# Design review: a nanobody against a DUF2283 protein

The target was a DUF2283 domain-containing protein from the Microgenomates group, and the sequence used may be one domain of it.

Target sequence: MKTKIEYEKKDDVLMIWFSQKKIDFAEQEGDAIMHFSKKNEPVLLEILDASKFLKETSKTLPLQVKQQIFSS

Starting nanobody (VHH): QVQLVESGGGMVQPGGSLRLSCAASGFAIRRYWMSWVRRAPGKGPEWVSDIGRLSNNTWYADSVKGRFTISRDNAKNTLYLQMNSLKPEDTALYYCARKNFKGPGDFDHWGQGTQVTVSS

Modelled complex:
Amino acid sequence: MKTKIEYEKKDDVLMIWFSQKKIDFAEQEGDAIMHFSKKNEPVLLEILDASKFLKETSKTLPLQVKQQIFSS
Amino acid sequence: QVQLVESGGGMVQPGGSLRLSCAASGFAIRRYWMSWVRRAPGKGPEWVSDIGRLSNNTWYADSVKGRFTISRDNAKNTLYLQMNSLKPEDTALYYCARKNFKGPGDFDHWGQGTQVTVSS
């Protein structure tokens, strides 16, 4: 499956989908949550408060990367 | 401390509508996947619906698709379930639950529930 990226400014969560399999469990480290299938395959990565994190790190990102992340 | 308080249940005739509310305190619902779960008389828990951290990410049990709508208002810290075209089979105690993903169907908090009764 092709990686799919979703972001809604209203909720400020960045979602990266790795597959369409059913989510069974998740592991969280700070504002990053990785969701897995029953077979321990990555399904979804969520990054909370994503705009704050990306603003703080965006000084080192190329302009085209910033535009894609913040304009979608 | 985490609390979830459901309200809005009651008696309704088949074909009717109800809107359930779940007031959350002690945590921000925007930071969690939230769920509605119901328990009919003499039966075990049945998952009804999930809403993800993006509020347009919603999932429904086949038995309620097209009739029920989960939503939330993060500013009011409140979860909702709009229930339309109610059937006698929807009679149950409805719980709002916080999903923690520490195993299949794992929830770490839920409320006392609100009763929905659909009488023919």

All structures and binding effects described here are computed predictions, presumably reasonable guesses but not measurements. Residues are numbered sequentially along each chain, not by an antibody scheme.

The starting design engaged the target with all three CDRs. In CDR1, Arg30 and Arg31 paired with target aspartates, while Trp33 rested on target Ile23 and Leu44. CDR2 lay across target strands bearing Glu6, Glu8, Val13, Met15, Trp17 and Glu46. In CDR3, Phe101 and Pro104 met the target segment from Ile23 to Ala26. Each variant was made from the current lead, initially this design, and compared with it.

## Contacts across the three CDRs

The predicted affinity of the R53K variant came out behind that of the current lead. Binder Arg53 had lain against target Val13 and Glu46, forming a salt bridge with the latter. Lysine kept the charge, which suggests that arginine's reach or flat guanidinium group also mattered, although the variant could not be placed reliably on the target.

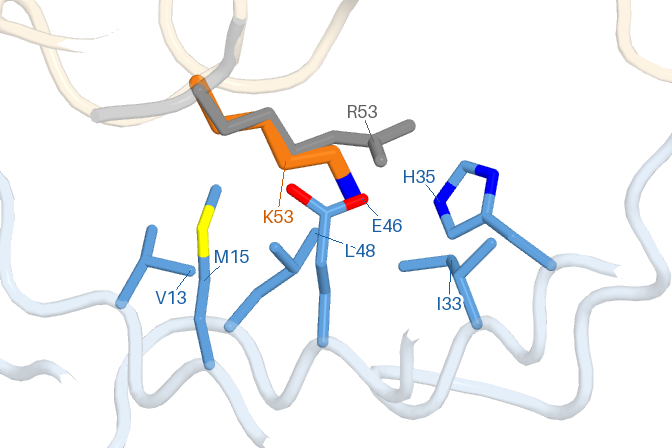
R53K overlaid on the earlier pose, with the old side chain gray, the new one orange, and target residues including Val13 and Glu46 blue. These views use one predicted model apiece and draw its polar contacts as dashes; a bond that most other predictions lack is treated as absent in the text.

With R31Y, the modelled affinity was lowered relative to the current lead. Binder Arg31 had formed salt bridges with target Asp31 and Asp49, both in loops. The tyrosine's position was uncertain, but a neutral ring presumably could not replace a positive charge between those carboxylates.

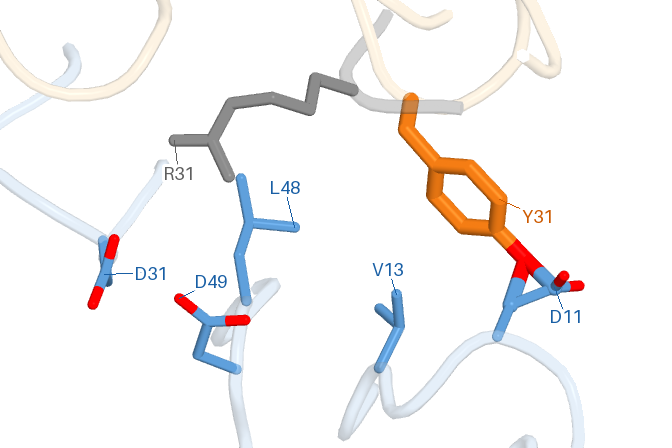
R31Y with target Asp31, Leu48 and Asp49.

The binder was next changed by S55H, and impaired binding was predicted. Binder Ser55 had hydrogen-bonded to target Asp11 through both backbone and side chain. No dependable structure emerged for the variant, though a bulky imidazole would plausibly disturb such a close fit.

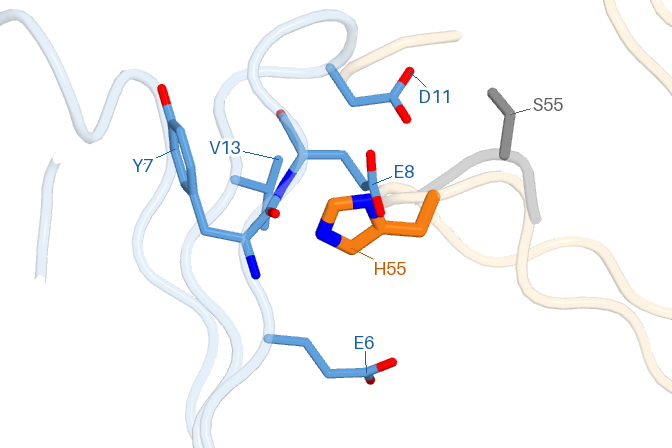
S55H overlaid on the earlier pose, near target Glu8, Asp11 and Val13.

W33Y weakened predicted binding. Binder Trp33 had combined packing against target Ile23 and Leu44 with a hydrogen bond to Glu46. Tyrosine has a smaller ring and holds its donor elsewhere, so it may have been unable to do both jobs; its contacts remained unresolved.

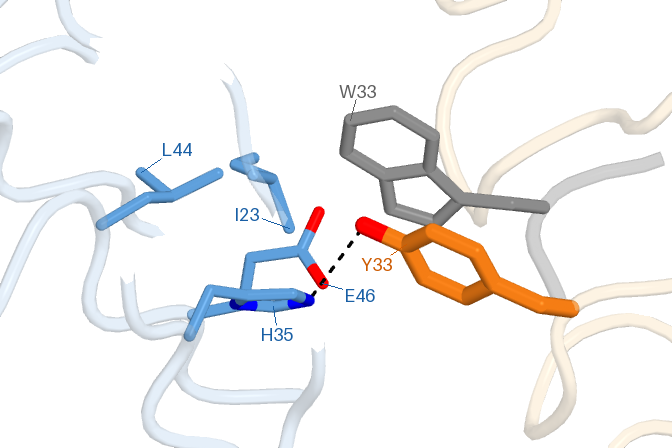
W33Y among target Ile23, His35, Leu44 and Glu46.

The N57S variant was dropped, as it was predicted to bind worse. Binder Asn57 had only grazed target Glu6, Met15 and Trp17, and the serine variant had no trustworthy placement. Such faint contacts did not explain the loss.

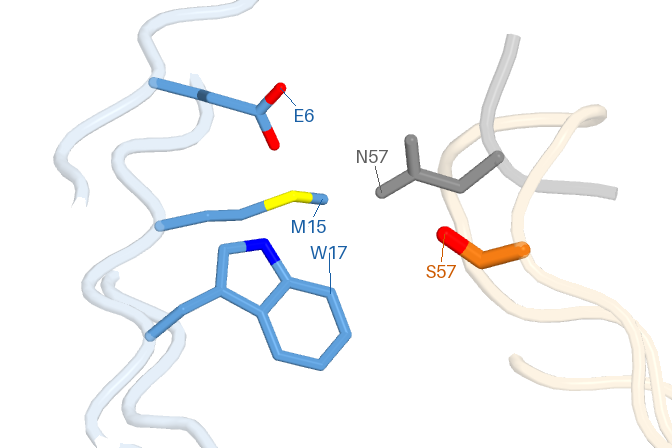
N57S beside target Glu6, Met15 and Trp17.

F101V was, by prediction, a worse binder. Binder Phe101 had nestled among target Ile23, Phe25, Ala26 and His35, with a main-chain hydrogen bond to Ala26. The variant's geometry was uncertain, but valine, though hydrophobic, was probably too short to cover that patch. The starting design remained the current lead.

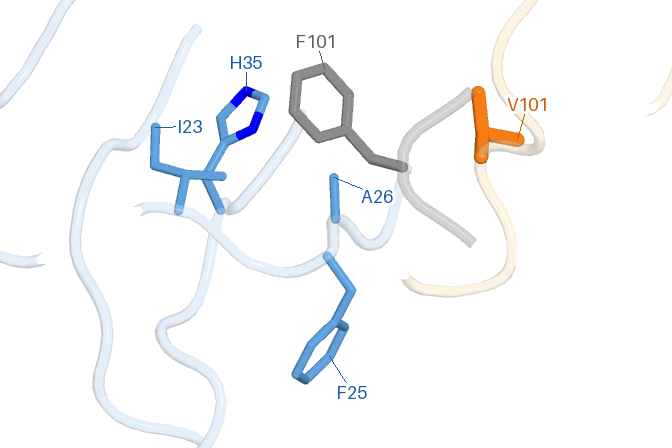
F101V with target Ile23, Phe25, Ala26 and His35.

## CDR2 and the target's glutamates

Set against the current lead, the variant combining N56S and N57K came out far ahead in predicted affinity. Both binder asparagines had made only glancing contact. Ser56 now hydrogen-bonded to target Glu8, while Lys57 lay along target Glu6 and Met15 and formed a salt bridge with Glu6.

Lysine offers a nonpolar stem to the methionine and a charged tip to the glutamate, and the new contacts apparently outweighed its closeness to the like-charged target Lys4. Neither substitution could be credited alone, and both were carried forward.

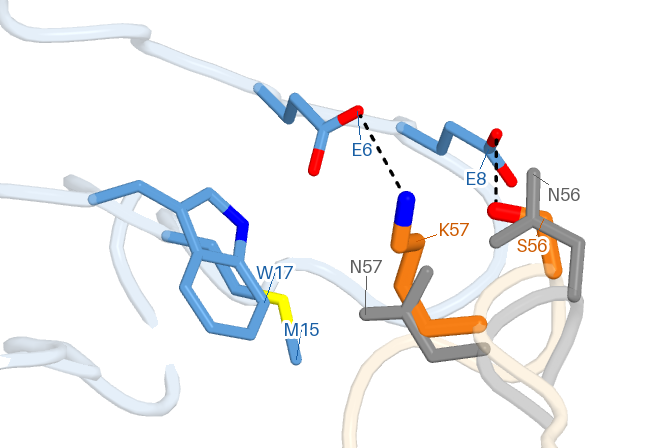
N56S and N57K facing target Glu6, Glu8, Met15 and Trp17.

With R53Y, computed affinity fell far below that of the new lead. There, binder Arg53 had touched target Val13, Ile33 and Glu46 and kept its salt bridge to Glu46. The variant could not be positioned with confidence. Together with the lysine result, this suggested that the site favored arginine's particular combination of charge and shape.

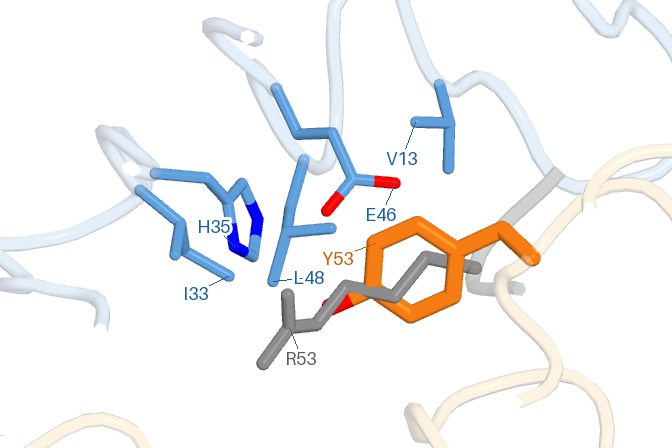
R53Y among target Val13, Ile33, His35 and Glu46.

When the binder was changed by K57D, a large impairment was predicted. Aspartate would relieve any repulsion from target Lys4, but it would also set a negative charge by Glu6 and lack the long stem that had covered Met15. Although no reliable complex was obtained, the result implied that binder Lys57 mattered in its own right.

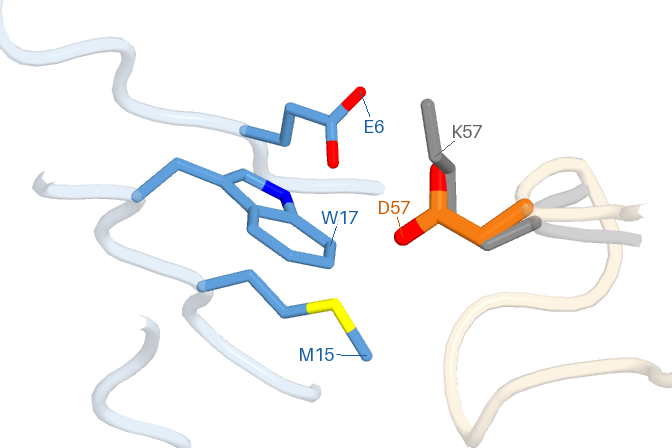
K57D beside target Glu6, Met15 and Trp17.

## Around the target's aspartates

R30L and S55D together greatly weakened modelled binding. Leucine could not keep the salt bridge from binder Arg30 to target Asp49, and aspartate put an acid where binder Ser55 had hydrogen-bonded to target Asp11. Either could have been costly, and the variant's binding mode was unresolved, so the blame could not be divided.

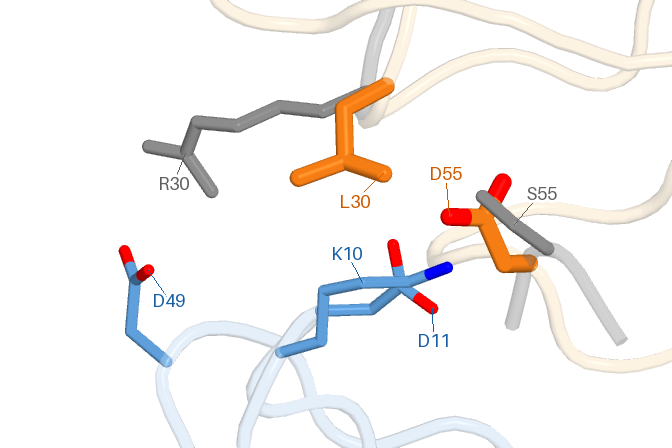
R30L and S55D overlaid on the earlier pose, with target Lys10, Asp11 and Asp49.

The variant carrying R31E and G103S was set aside, with far worse binding predicted. It reversed the charge of binder Arg31, the partner of target Asp31 and Asp49, and added a side chain at binder Gly103, whose main chain had bonded to that of target Asp24. Repulsion from the aspartates was a plausible cause, but the substitutions were not separated and no credible structure emerged.

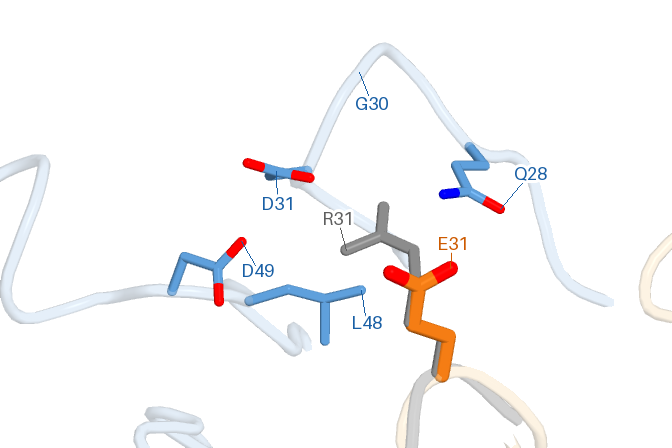
R31E overlaid on the earlier pose, near target Asp31, Leu48 and Asp49.

## Around the target's Ile23 to Ala26 segment

F101S was modelled as a poorer binder than the current lead. Serine merely brushed target Ala26, Gln28 and Ile33, giving up the ring's packing and the main-chain bond to Ala26. Binder Trp33 also lost contact with target Ile23. As with valine, a small side chain seemed unable to hold this patch.

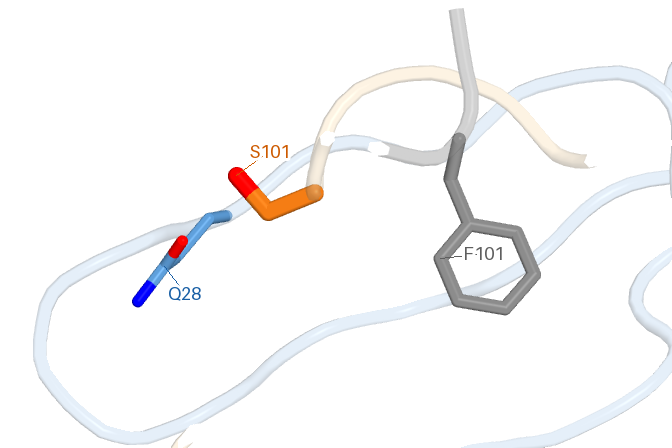
F101S near target Gln28, with the old binder laid onto the new pose.

The expected affinity of the variant with L54Y and G103Y came out far behind. Binder Leu54 had contacted target Glu6, Glu8, Asp11, Val13 and Met15, of which Tyr54 kept only Val13. Binder Tyr103 skimmed target Asp24 and Phe25 without glycine's main-chain bond.

Elsewhere, binder Lys57 gained contact with target Trp17, but Arg30 lost its salt bridge, Arg53 its packing on target Val13, and Ser55 its backbone bond to target Asp11. The added bulk may have shifted the whole interface, though neither tyrosine could be singled out.

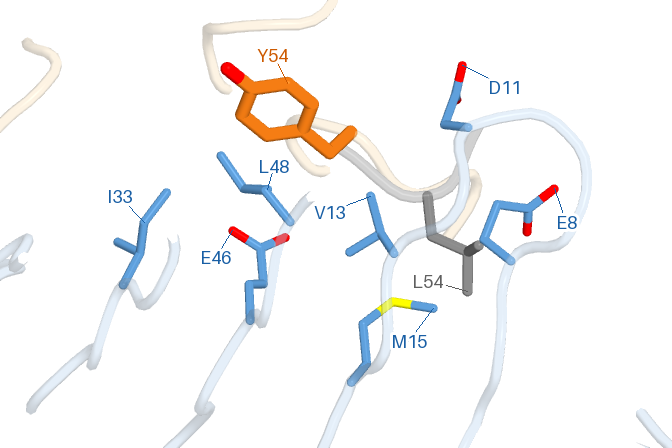
L54Y with target Glu8, Asp11, Val13 and Met15.

With G103R, predicted affinity was raised relative to the current lead. Binder Arg103 traded glycine's main-chain hydrogen bond with target Asp24 for a salt bridge to the same residue, and it leaned on target Phe25. Arginine suits an acid beside an aromatic ring, because it can pair with one and lie against the other. Binder Leu54 lost contact with target Asp11, apparently a tolerable cost. This variant became the current lead.

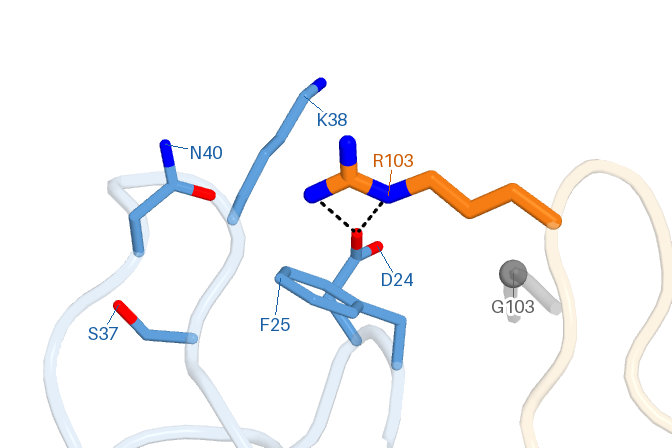
G103R with target Asp24, Phe25, Ser37, Lys38 and Asn40.

The binder was then changed by W33R and R103V, and predicted binding was severely impaired. Binder Trp33 had rested on target Ile23 and Glu46 and hydrogen-bonded to the latter, a role that a flexible arginine might fill poorly despite its charge. Valine could not preserve the salt bridge from binder Arg103 to target Asp24. The variant's placement was unreliable, and each substitution's share remained unknown.

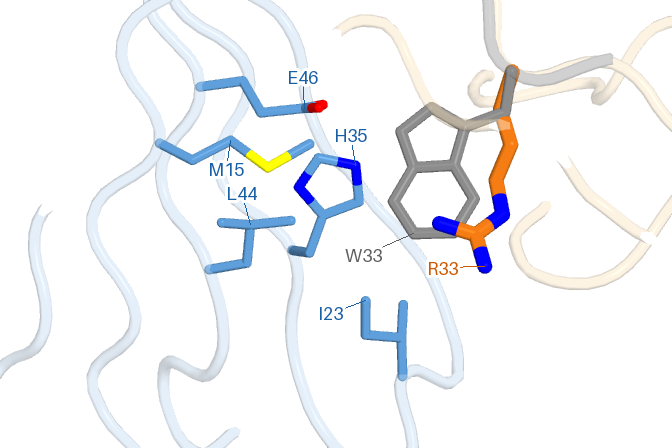
W33R overlaid on the earlier pose, among target Ile23, His35, Leu44 and Glu46.

## CDR2 over the target's Glu8, Val13 and Met15

L54F sharply weakened computed binding. Binder Phe54 still touched target Glu6, Glu8 and Met15, but it left Val13 and reached Tyr7. Nearby, binder Ser56 lost its hydrogen bond to target Glu8, and Lys57 no longer packed against target Glu6. The rigid ring probably held its neighbors away from the strand, consistent with the earlier variant containing Tyr54.

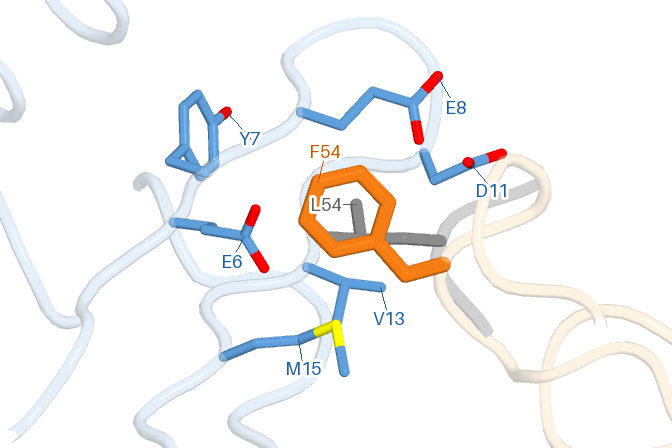
L54F with target Glu6, Tyr7, Glu8, Val13 and Met15.

The L54A variant was kept, as it was predicted to bind better than the current lead. Binder Ala54 gave up target Glu6 but still touched Glu8, Val13 and Met15, and binder Ser55 and Ser56 gained backbone hydrogen bonds to Glu8. Binder Arg53 exchanged target Val13 for Leu48, while Lys57 lost its packing on target Glu6 but moved clear of Lys4. The smaller side chain seemed to let the loop settle closer to the target.

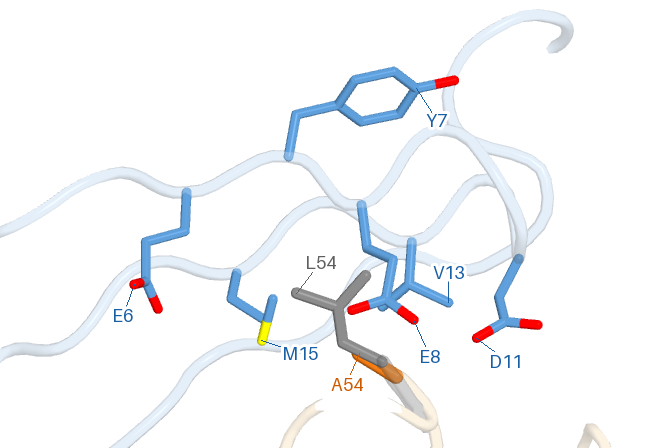
L54A with target Glu6, Glu8, Asp11, Val13 and Met15.

## The assembled interface

The best design overall carried L54A, N56S, N57K and G103R. It was predicted to bind far better than the start, and its interface was modelled with confidence.

Final sequence: QVQLVESGGGMVQPGGSLRLSCAASGFAIRRYWMSWVRRAPGKGPEWVSDIGRASSKTWYADSVKGRFTISRDNAKNTLYLQMNSLKPEDTALYYCARKNFKRPGDFDHWGQGTQVTVSS

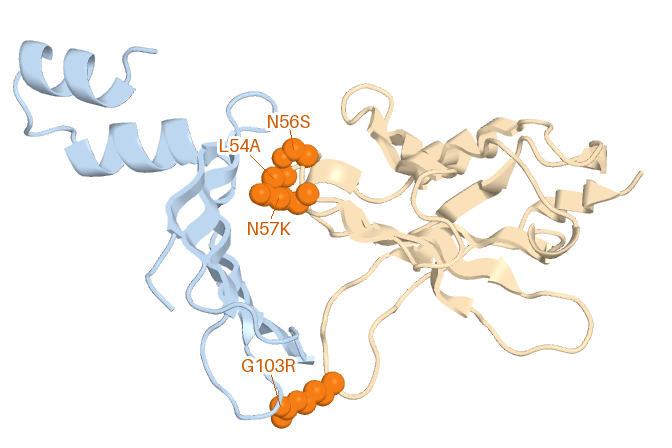
The final complex, with the target pale blue, the binder pale orange and the side chains that differ from the start as orange spheres.

## What this target wants from a binder

The predictions favored positive side chains matched to the target's acids: binder Arg30 to Asp49, Arg31 to Asp31, Arg53 to Glu46, Lys57 to Glu6, and Arg103 to Asp24. Most also packed against a nonpolar neighbor. In the final model, Arg53 further hydrogen-bonded to target His35, and Arg103 to the backbone of target Lys38. Charge alone appeared insufficient at position 53, where even lysine fell short.

Around target Ile23, they favored large aromatics: binder Trp33, which also bonded to target Glu46, and Phe101, which covered the patch formed with Phe25, Ala26 and His35. Near target Glu8 and Asp11, they favored a compact CDR2, with alanine at 54 and hydrogen-bonding serines at 55 and 56. Binder Trp59 met target Trp17 and framework Asn74 bonded to target Asp11, but neither was varied.

The predictions argued against bulky rings at binder positions 53 to 55, smaller side chains at 33 or 101, loss of the positive charge at 31, and an acid at 57. Acids at 31 and 55 and leucine at 30 also looked unfavorable, although each was seen only alongside another substitution.